Redesigning a minibinder against a Streptomyces oxidoreductase

A proline stood out at the binding site of this target, an oxidoreductase from an unclassified Streptomyces. Its ring lay in a strand, and several side chains of the 80-residue starting minibinder gathered around it. Nothing here was measured: the structures were predicted, and every effect on binding was a computed judgement of the modelled interface.

Target sequence, possibly a single domain of the protein: MSTARPAMSPEKRGTTMLELPTPRLLSDDQRDGRACPWCADPVTEDTGIDLGVRPGPLGTPIHPWACQPCVHRVAVERYGRHPRYCQRCERAPDRCEARRTLGRLVEETR

Starting binder: MTFKEMLKESEKIAKKEKKKEPKYEKAVISFQDAGLVINVAITYLDKNGNILDYEQIVFDDVDEKEREKIGKMKNVKVKL

The two are predicted to dock like this:
Amino acid sequence: MSTARPAMSPEKRGTTMLELPTPRLLSDDQRDGRACPWCADPVTEDTGIDLGVRPGPLGTPIHPWACQPCVHRVAVERYGRHPRYCQRCERAPDRCEARRTLGRLVEETR
Amino acid sequence: MTFKEMLKESEKIAKKEKKKEPKYEKAVISFQDAGLVINVAITYLDKNGNILDYEQIVFDDVDEKEREKIGKMKNVKVKL
């Protein structure tokens, strides 16, 4: 069940770049990483994807985790949108680490 | 993008949401440097300070020097 290798951090994996559904209050399960913030399906450390520690209400940290299909869907959308709003992509598209990271995340979660 | 620009954009989003939800009287804007991006939470409050809603936005074109100004978390209170 568990892998012997450490998982890539959410920052390196790029899942911290994915915006949560807004505006709305998330449930306690969604804030605590037990349910997907997009579809509300239950997730565990074995089935879910870590979205990274983020600021929640009043800056209180939350630890969302999401299901793979939602991460893929949101990553695809973000990957497509990112170059439109990124000066680095406009000036030097081959040098944009954020775009490359999103592209890898899209492929990883296919 | 600078911290001041991120704050102005976040305030603009919050004021636009106030037009849709007039009960939002205040907001707390919370910033976190998450490496490739700055994560931002906007918490909407009523006049008594009760939490009504919140949303998240992500800024991904942030000047490296500006990241140092943010630290791990920074909260800014805004009147709507």

Each round made substitutions in the best binder so far, called the parent sequence, and was compared with it.

Round 1. A41F and Q56I altered neighbouring binder strands. Ala41 had rested on target Pro55, while Gln56 had touched target Leu20 and hydrogen-bonded to Arg54 and the Pro55 backbone. The binder with both was a much weaker predicted hit, and the parent sequence stayed. Phe41 spread over target Pro55, Gly56 and Pro57, but Ile56 kept only Leu20. Crowding by the phenyl ring or the withdrawal of position 56 from the target strand could have been responsible.

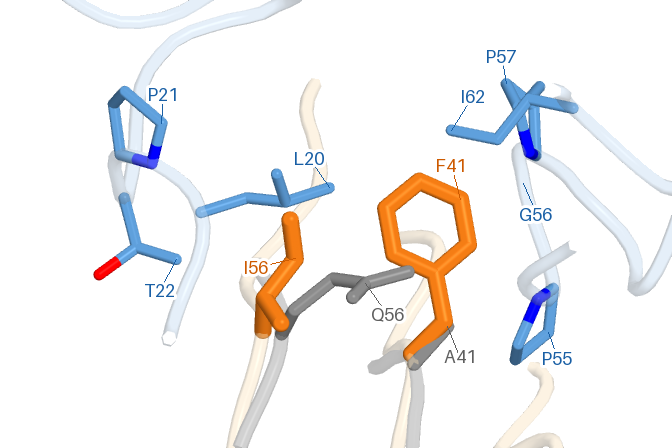
Q56I and A41F near target Leu20, Pro55 and Pro57, with old side chains gray, new ones orange and target residues blue. In every panel, a dashed line is a polar contact in that particular model; the text counts only contacts that most of the models share.

Round 2. L52N, E55R and M73G came together. In the binder's third strand, Leu52 had grazed target Leu25 and Glu55 had lain against Thr22 and Pro23; the loop residue Met73 had touched target Pro55. Modelled in complex, the variant seemed no different as a binder and was not kept. Asn52 still grazed Leu25, Arg55 retained Thr22, and Gly73 lost contact. The methionine and the negative charge at position 55 appeared dispensable.

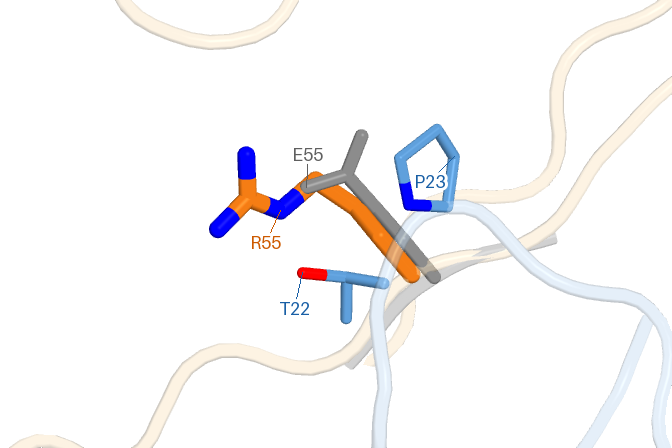
E55R beside target Thr22 and Pro23.

Round 3. N39Q lengthened a side chain in the binder's second strand, where Asn39 had touched target Pro55. The predicted outcome for target engagement was a large improvement, and this became the parent sequence. Gln39 kept Pro55, added packing against target Arg54 and hydrogen-bonded to the Thr16 backbone. The extra methylene probably let the amide bridge two separate stretches of the target chain.

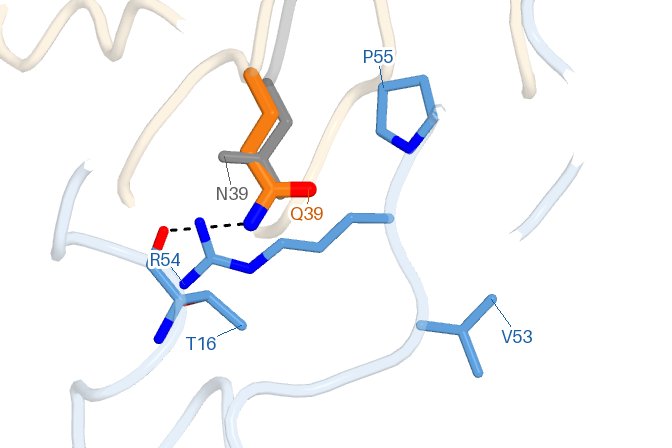
N39Q among target Thr16, Val53, Arg54 and Pro55.

Round 4. V37T, A41V and D53A were combined. Binder Val37, in a loop, had touched target Met17, and Ala41 had touched Pro55. Asp53, in the third strand, had met target Pro23 and Arg24, bonding to the latter's backbone. The substitutions left the modelled hold looser and were dropped. All three positions kept their packing partners, but Ala53 lacked the hydrogen bond. That loss, a polar threonine against methionine, or added bulk at position 41 might each have contributed.

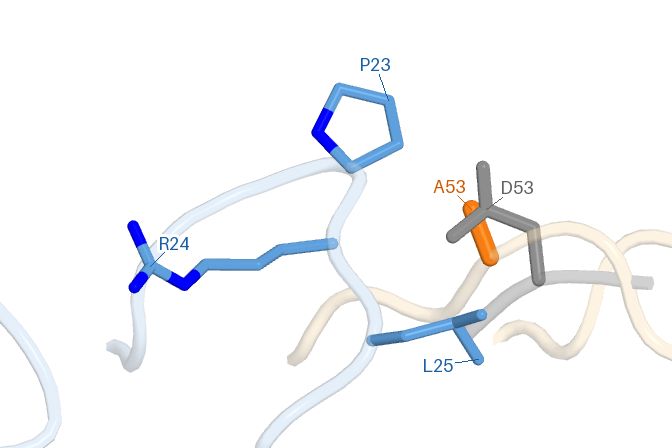
D53A next to target Pro23, Arg24 and Leu25.

Round 5. Q32K, Q56L and N75Q changed three binder strands. Gln32 had bonded to the target Val53 backbone and touched Pro55, Gln56 had met Leu20 and bonded to Arg54, and Asn75 had brushed Leu58 and Gly59. With these substitutions the predicted interaction was reinforced, and all were carried forward. Lys32 preserved the old contacts, and Gln75 bonded to the target Leu58 backbone. Leu56 packed against target Arg54 and Pro55 and paired backbone to backbone with Leu20. Leucine plausibly fitted better than the beta-branched isoleucine, though its contribution was not isolated.

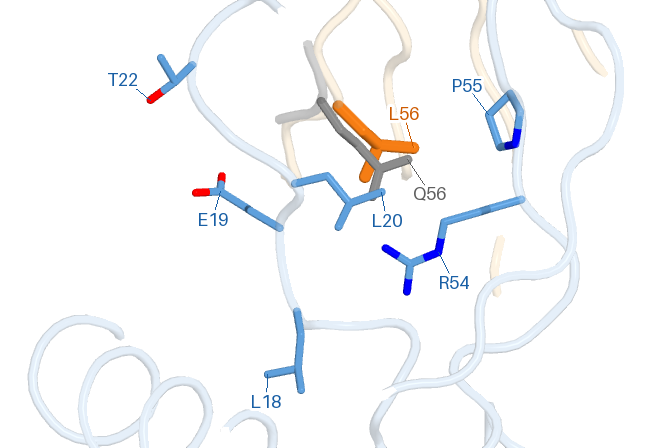
Q56L amid target Leu20, Arg54 and Pro55.

Round 6. R67F and K74Y put aromatic rings in the binder's second helix and fourth strand, replacing basic residues that had no steady target contact. The resulting binder was a far weaker predicted hit and was discarded. Neither ring reached the target, yet binder Tyr54 lost its backbone pairing with target Arg24, and binder Asp53 left Pro23 and Arg24. The effect was presumably indirect.

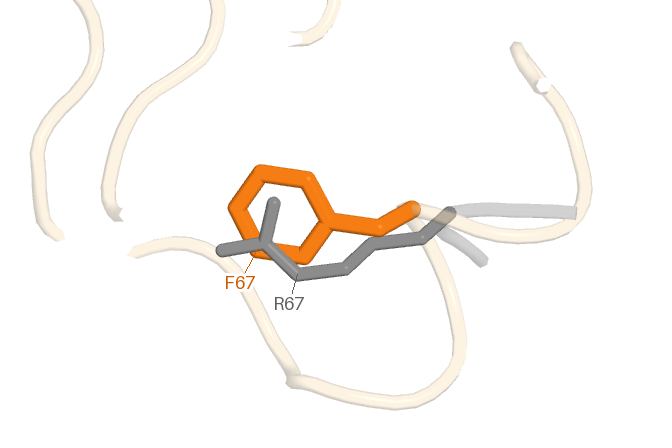
R67F, with no target residue close enough to draw.

Round 7. E68K reversed a charge in the binder's second helix, where Glu68 had stayed clear of the target. The modelled variant seemed a weaker binder and was set aside. Lys68 made no contact either, but binder Tyr54 again lost its pairing with target Arg24. The contacts did not reveal how the change reached the interface.

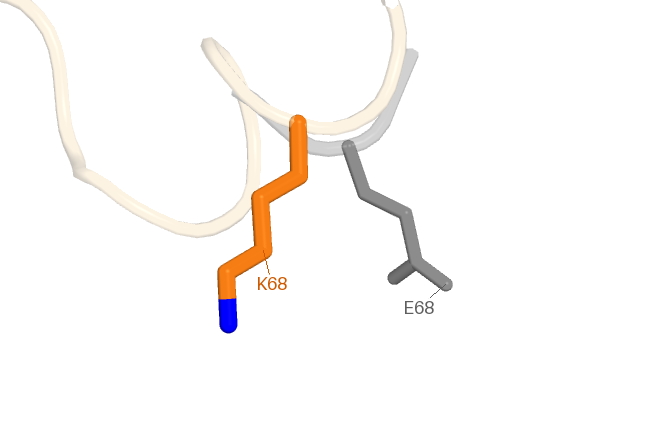
E68K, with no target residue nearby.

Round 8. L52Q replaced the binder leucine that had only skimmed target Leu25. The computed outcome for engagement was essentially no change, so the parent sequence stood. Gln52 skimmed the same residue. As with asparagine in round 2, a polar side chain was tolerated, suggesting that little hydrophobic surface was buried here.

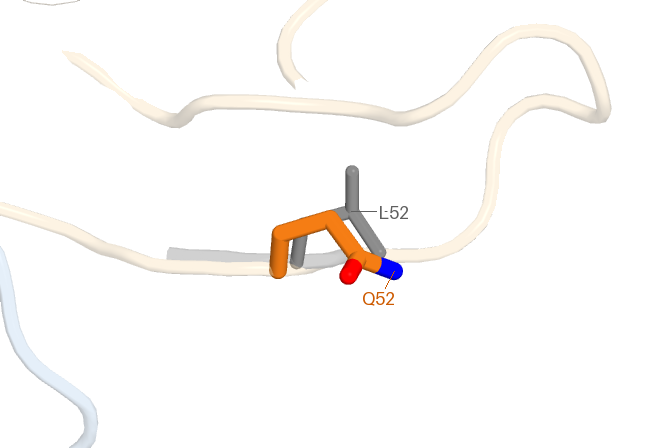
L52Q, with no target residue close enough to show.

Round 9. R67F, E68K and K74Y were tried together, at binder positions that had all lacked steady target contact. They left the predicted hold looser and were not adopted. The new side chains stayed off the target. Binder Asp53 gained a salt bridge to target Arg24, but the Tyr54 backbone pairing with that arginine disappeared once more. The setback was smaller than in round 6, so the separate effects did not simply add.

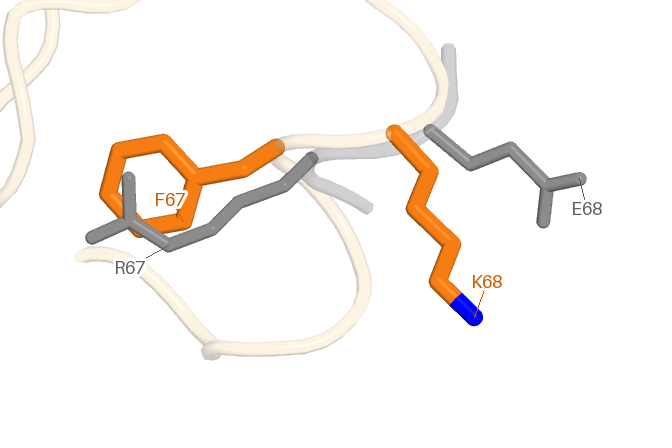
R67F and E68K, with no target residue in drawing range.

Round 10. S10T, in the binder's first helix, was paired with K74Y. Neither Ser10 nor Lys74 had held any lasting target contact. The pair reinforced the modelled interaction and entered the parent sequence. Both new residues remained off the interface, and binder Gln75 even lost its bond to target Leu58, so contacts did not explain the gain. Tyr74 was evidently acceptable in this setting, which cast suspicion on Phe67 in round 6.

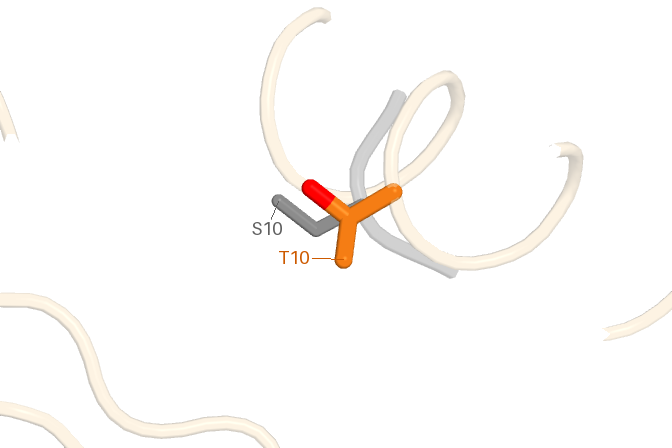
S10T, with no target residue near enough to appear.

Round 11. L56N was combined with D61A. Binder Leu56 had packed against target Leu20, Arg54 and Pro55, while Asp61, in a loop, had touched Cys86 and bonded to the Gln87 backbone. This binder was a much weaker predicted hit and was rejected. Asn56 bonded to Arg54 but lost Pro55 and the backbone pairing with Leu20; Ala61 only brushed target Tyr85 and Cys86. One new polar bond apparently could not offset the losses at both sites.

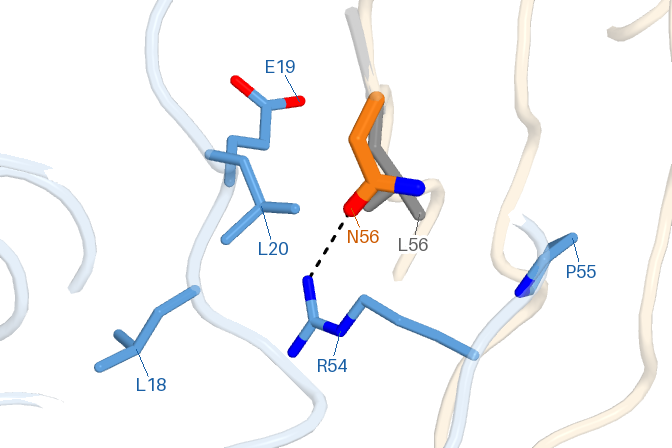
L56N near target Leu20, Arg54 and Pro55.

Round 12. Y24E, Y54I and D61T were made together. Binder Tyr24, in a loop, had touched target Pro23, and Asp61 had bonded to Gln87. Binder Tyr54 had lain across target Leu26, Pro55, Gly56, Pro57 and Ile62. In the model the variant seemed a weaker binder, and it was not retained. Glu24 lost contact and Thr61 kept only target Cys86. Ile54 preserved the backbone pairing with target Arg24 but packed only against Leu25 and Pro57. It probably could not replace tyrosine's broad ring, although the other substitutions also shed contacts.

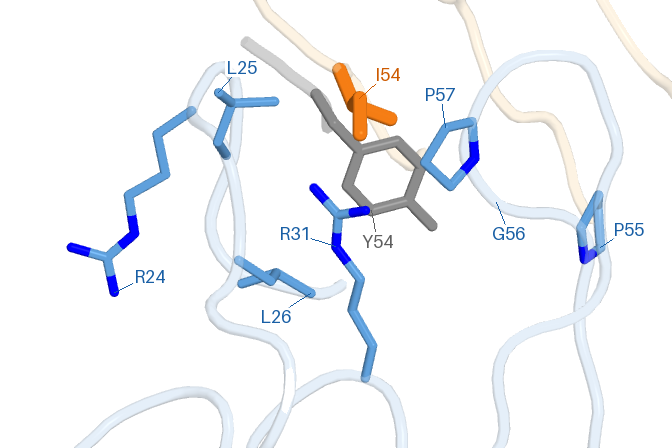
Y54I among target Arg24, Leu25, Leu26 and Pro57.

Round 13. Y44Q and V58D altered the binder's second and third strands. Tyr44 had rested on target Pro23; Val58 had packed against target Met17, Glu19 and Arg78, with backbone bonds to the last two. The predicted outcome for engagement was a large loss, and the parent sequence was kept. Gln44 made no steady contact, and Asp58 scarcely reached Met17 and Arg78. A carboxylate likely suited neither the methionine nor the nearby Glu19, despite the arginine.

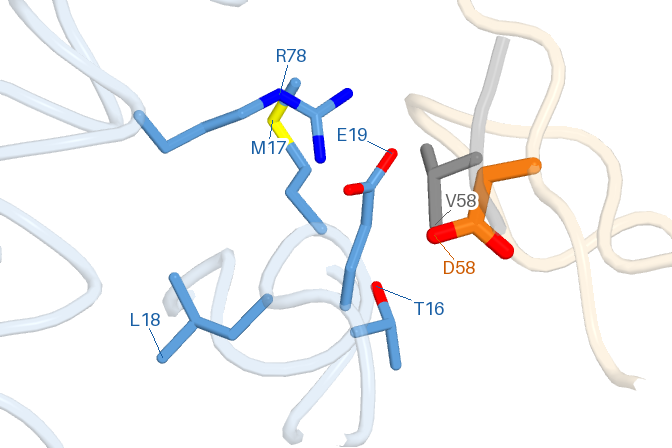
V58D near target Met17, Glu19 and Arg78.

Round 14. L36H, A41L and D53N followed. Binder Leu36, in a loop, had leaned on helical target residues Glu97 and Thr101, Ala41 on Pro55, and Asp53 on Pro23 and Arg24. The substitutions left the computed hold far looser and were abandoned. Yet His36 bonded to Thr101, Asn53 bonded to the Arg24 backbone, and Leu41 extended to target Gly56 and Pro57. Meanwhile binder Ser30 lost its bond to target Gly59, and binder Gln39 left Pro55. Crowding at position 41 would fit rounds 1 and 4 too, but was never tested alone.

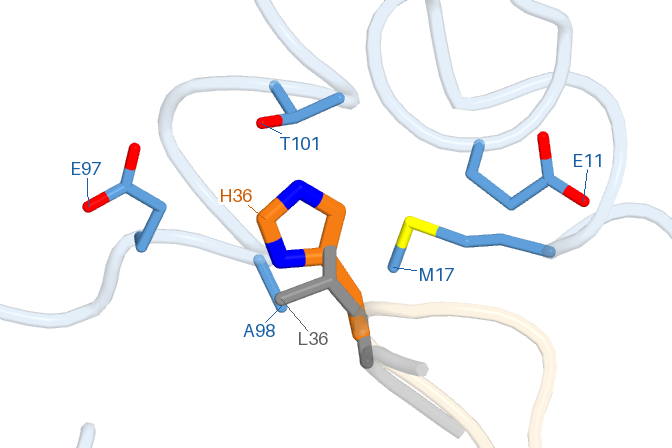
L36H beside target Met17, Glu97, Ala98 and Thr101.

Round 15. Y44K alone replaced the binder tyrosine lying against target Pro23. It undermined the predicted interaction and was not carried forward. Lys44 found no steady partner, and binder Glu17 also came away from Pro23. Aromatic rings stack well on proline, and neither lysine here nor glutamine in round 13 appeared able to stand in.

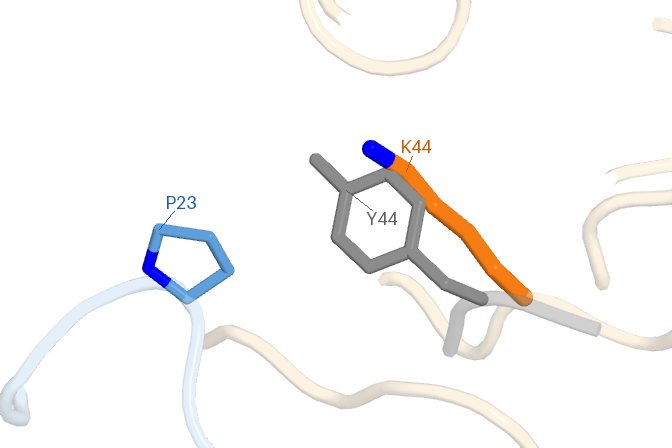
Y44K next to target Pro23.

Round 16. E55P changed the binder's third strand, where Glu55 had packed against target Pro21 and Pro23. The binder carrying it was a far weaker predicted hit, and the parent sequence remained. Pro55 of the binder hardly reached target Pro23, and binder Glu17 and Tyr44 lost that residue too. Since arginine had been tolerated in round 2, proline's constrained backbone was a likelier cause than the missing charge.

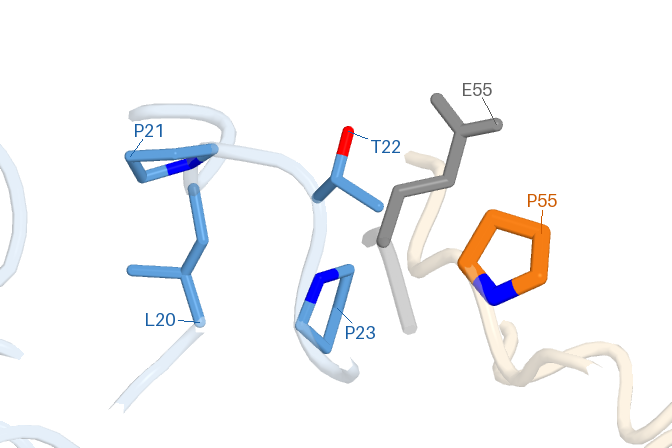
E55P alongside target Leu20, Pro21, Thr22 and Pro23.

The best design was that of round 10, carrying S10T, Q32K, N39Q, Q56L, K74Y and N75Q. It was predicted to bind far better than the start, with a confidently modelled interface.

Final binder: MTFKEMLKETEKIAKKEKKKEPKYEKAVISFKDAGLVIQVAITYLDKNGNILDYELIVFDDVDEKEREKIGKMYQVKVKL

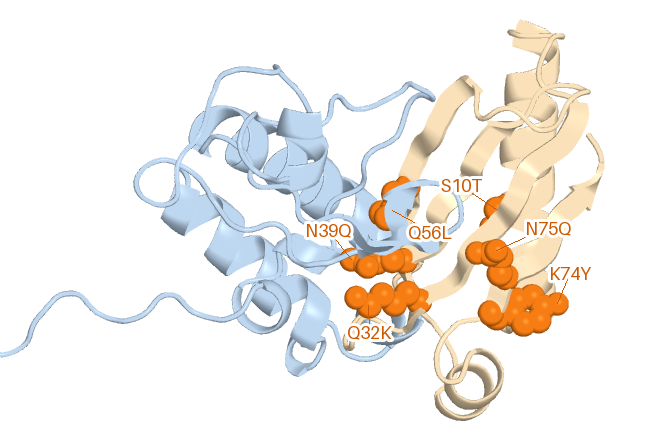
The whole final complex, with the target pale blue, the binder pale orange and side chains that differ from the start as orange spheres.

For this target, the predictions favored a binder strand that paired with the backbone of target Glu19, Leu20 and Arg24 while covering the patch around target Pro55. That strand did best with tyrosine at 54, leucine at 56 and valine at 58. Binder Gln39, reaching the target Thr16 backbone, gave the clearest single gain. The models also favored a small alanine at binder position 41, an aromatic ring at 44 against target Pro23, and aspartate at 61 to bond with target Gln87, although only position 44 was tested alone. Binder Asp60, never varied, supplied a salt bridge to target Arg78, and position 52 accepted polar amides.

The predictions argued against proline at binder position 55, lysine at 44 or 68 and, less certainly, bulk at 41, aspartate at 58 and phenylalanine at 67. Extra contacts at a substituted position did not ensure better predicted binding when established ones were lost elsewhere.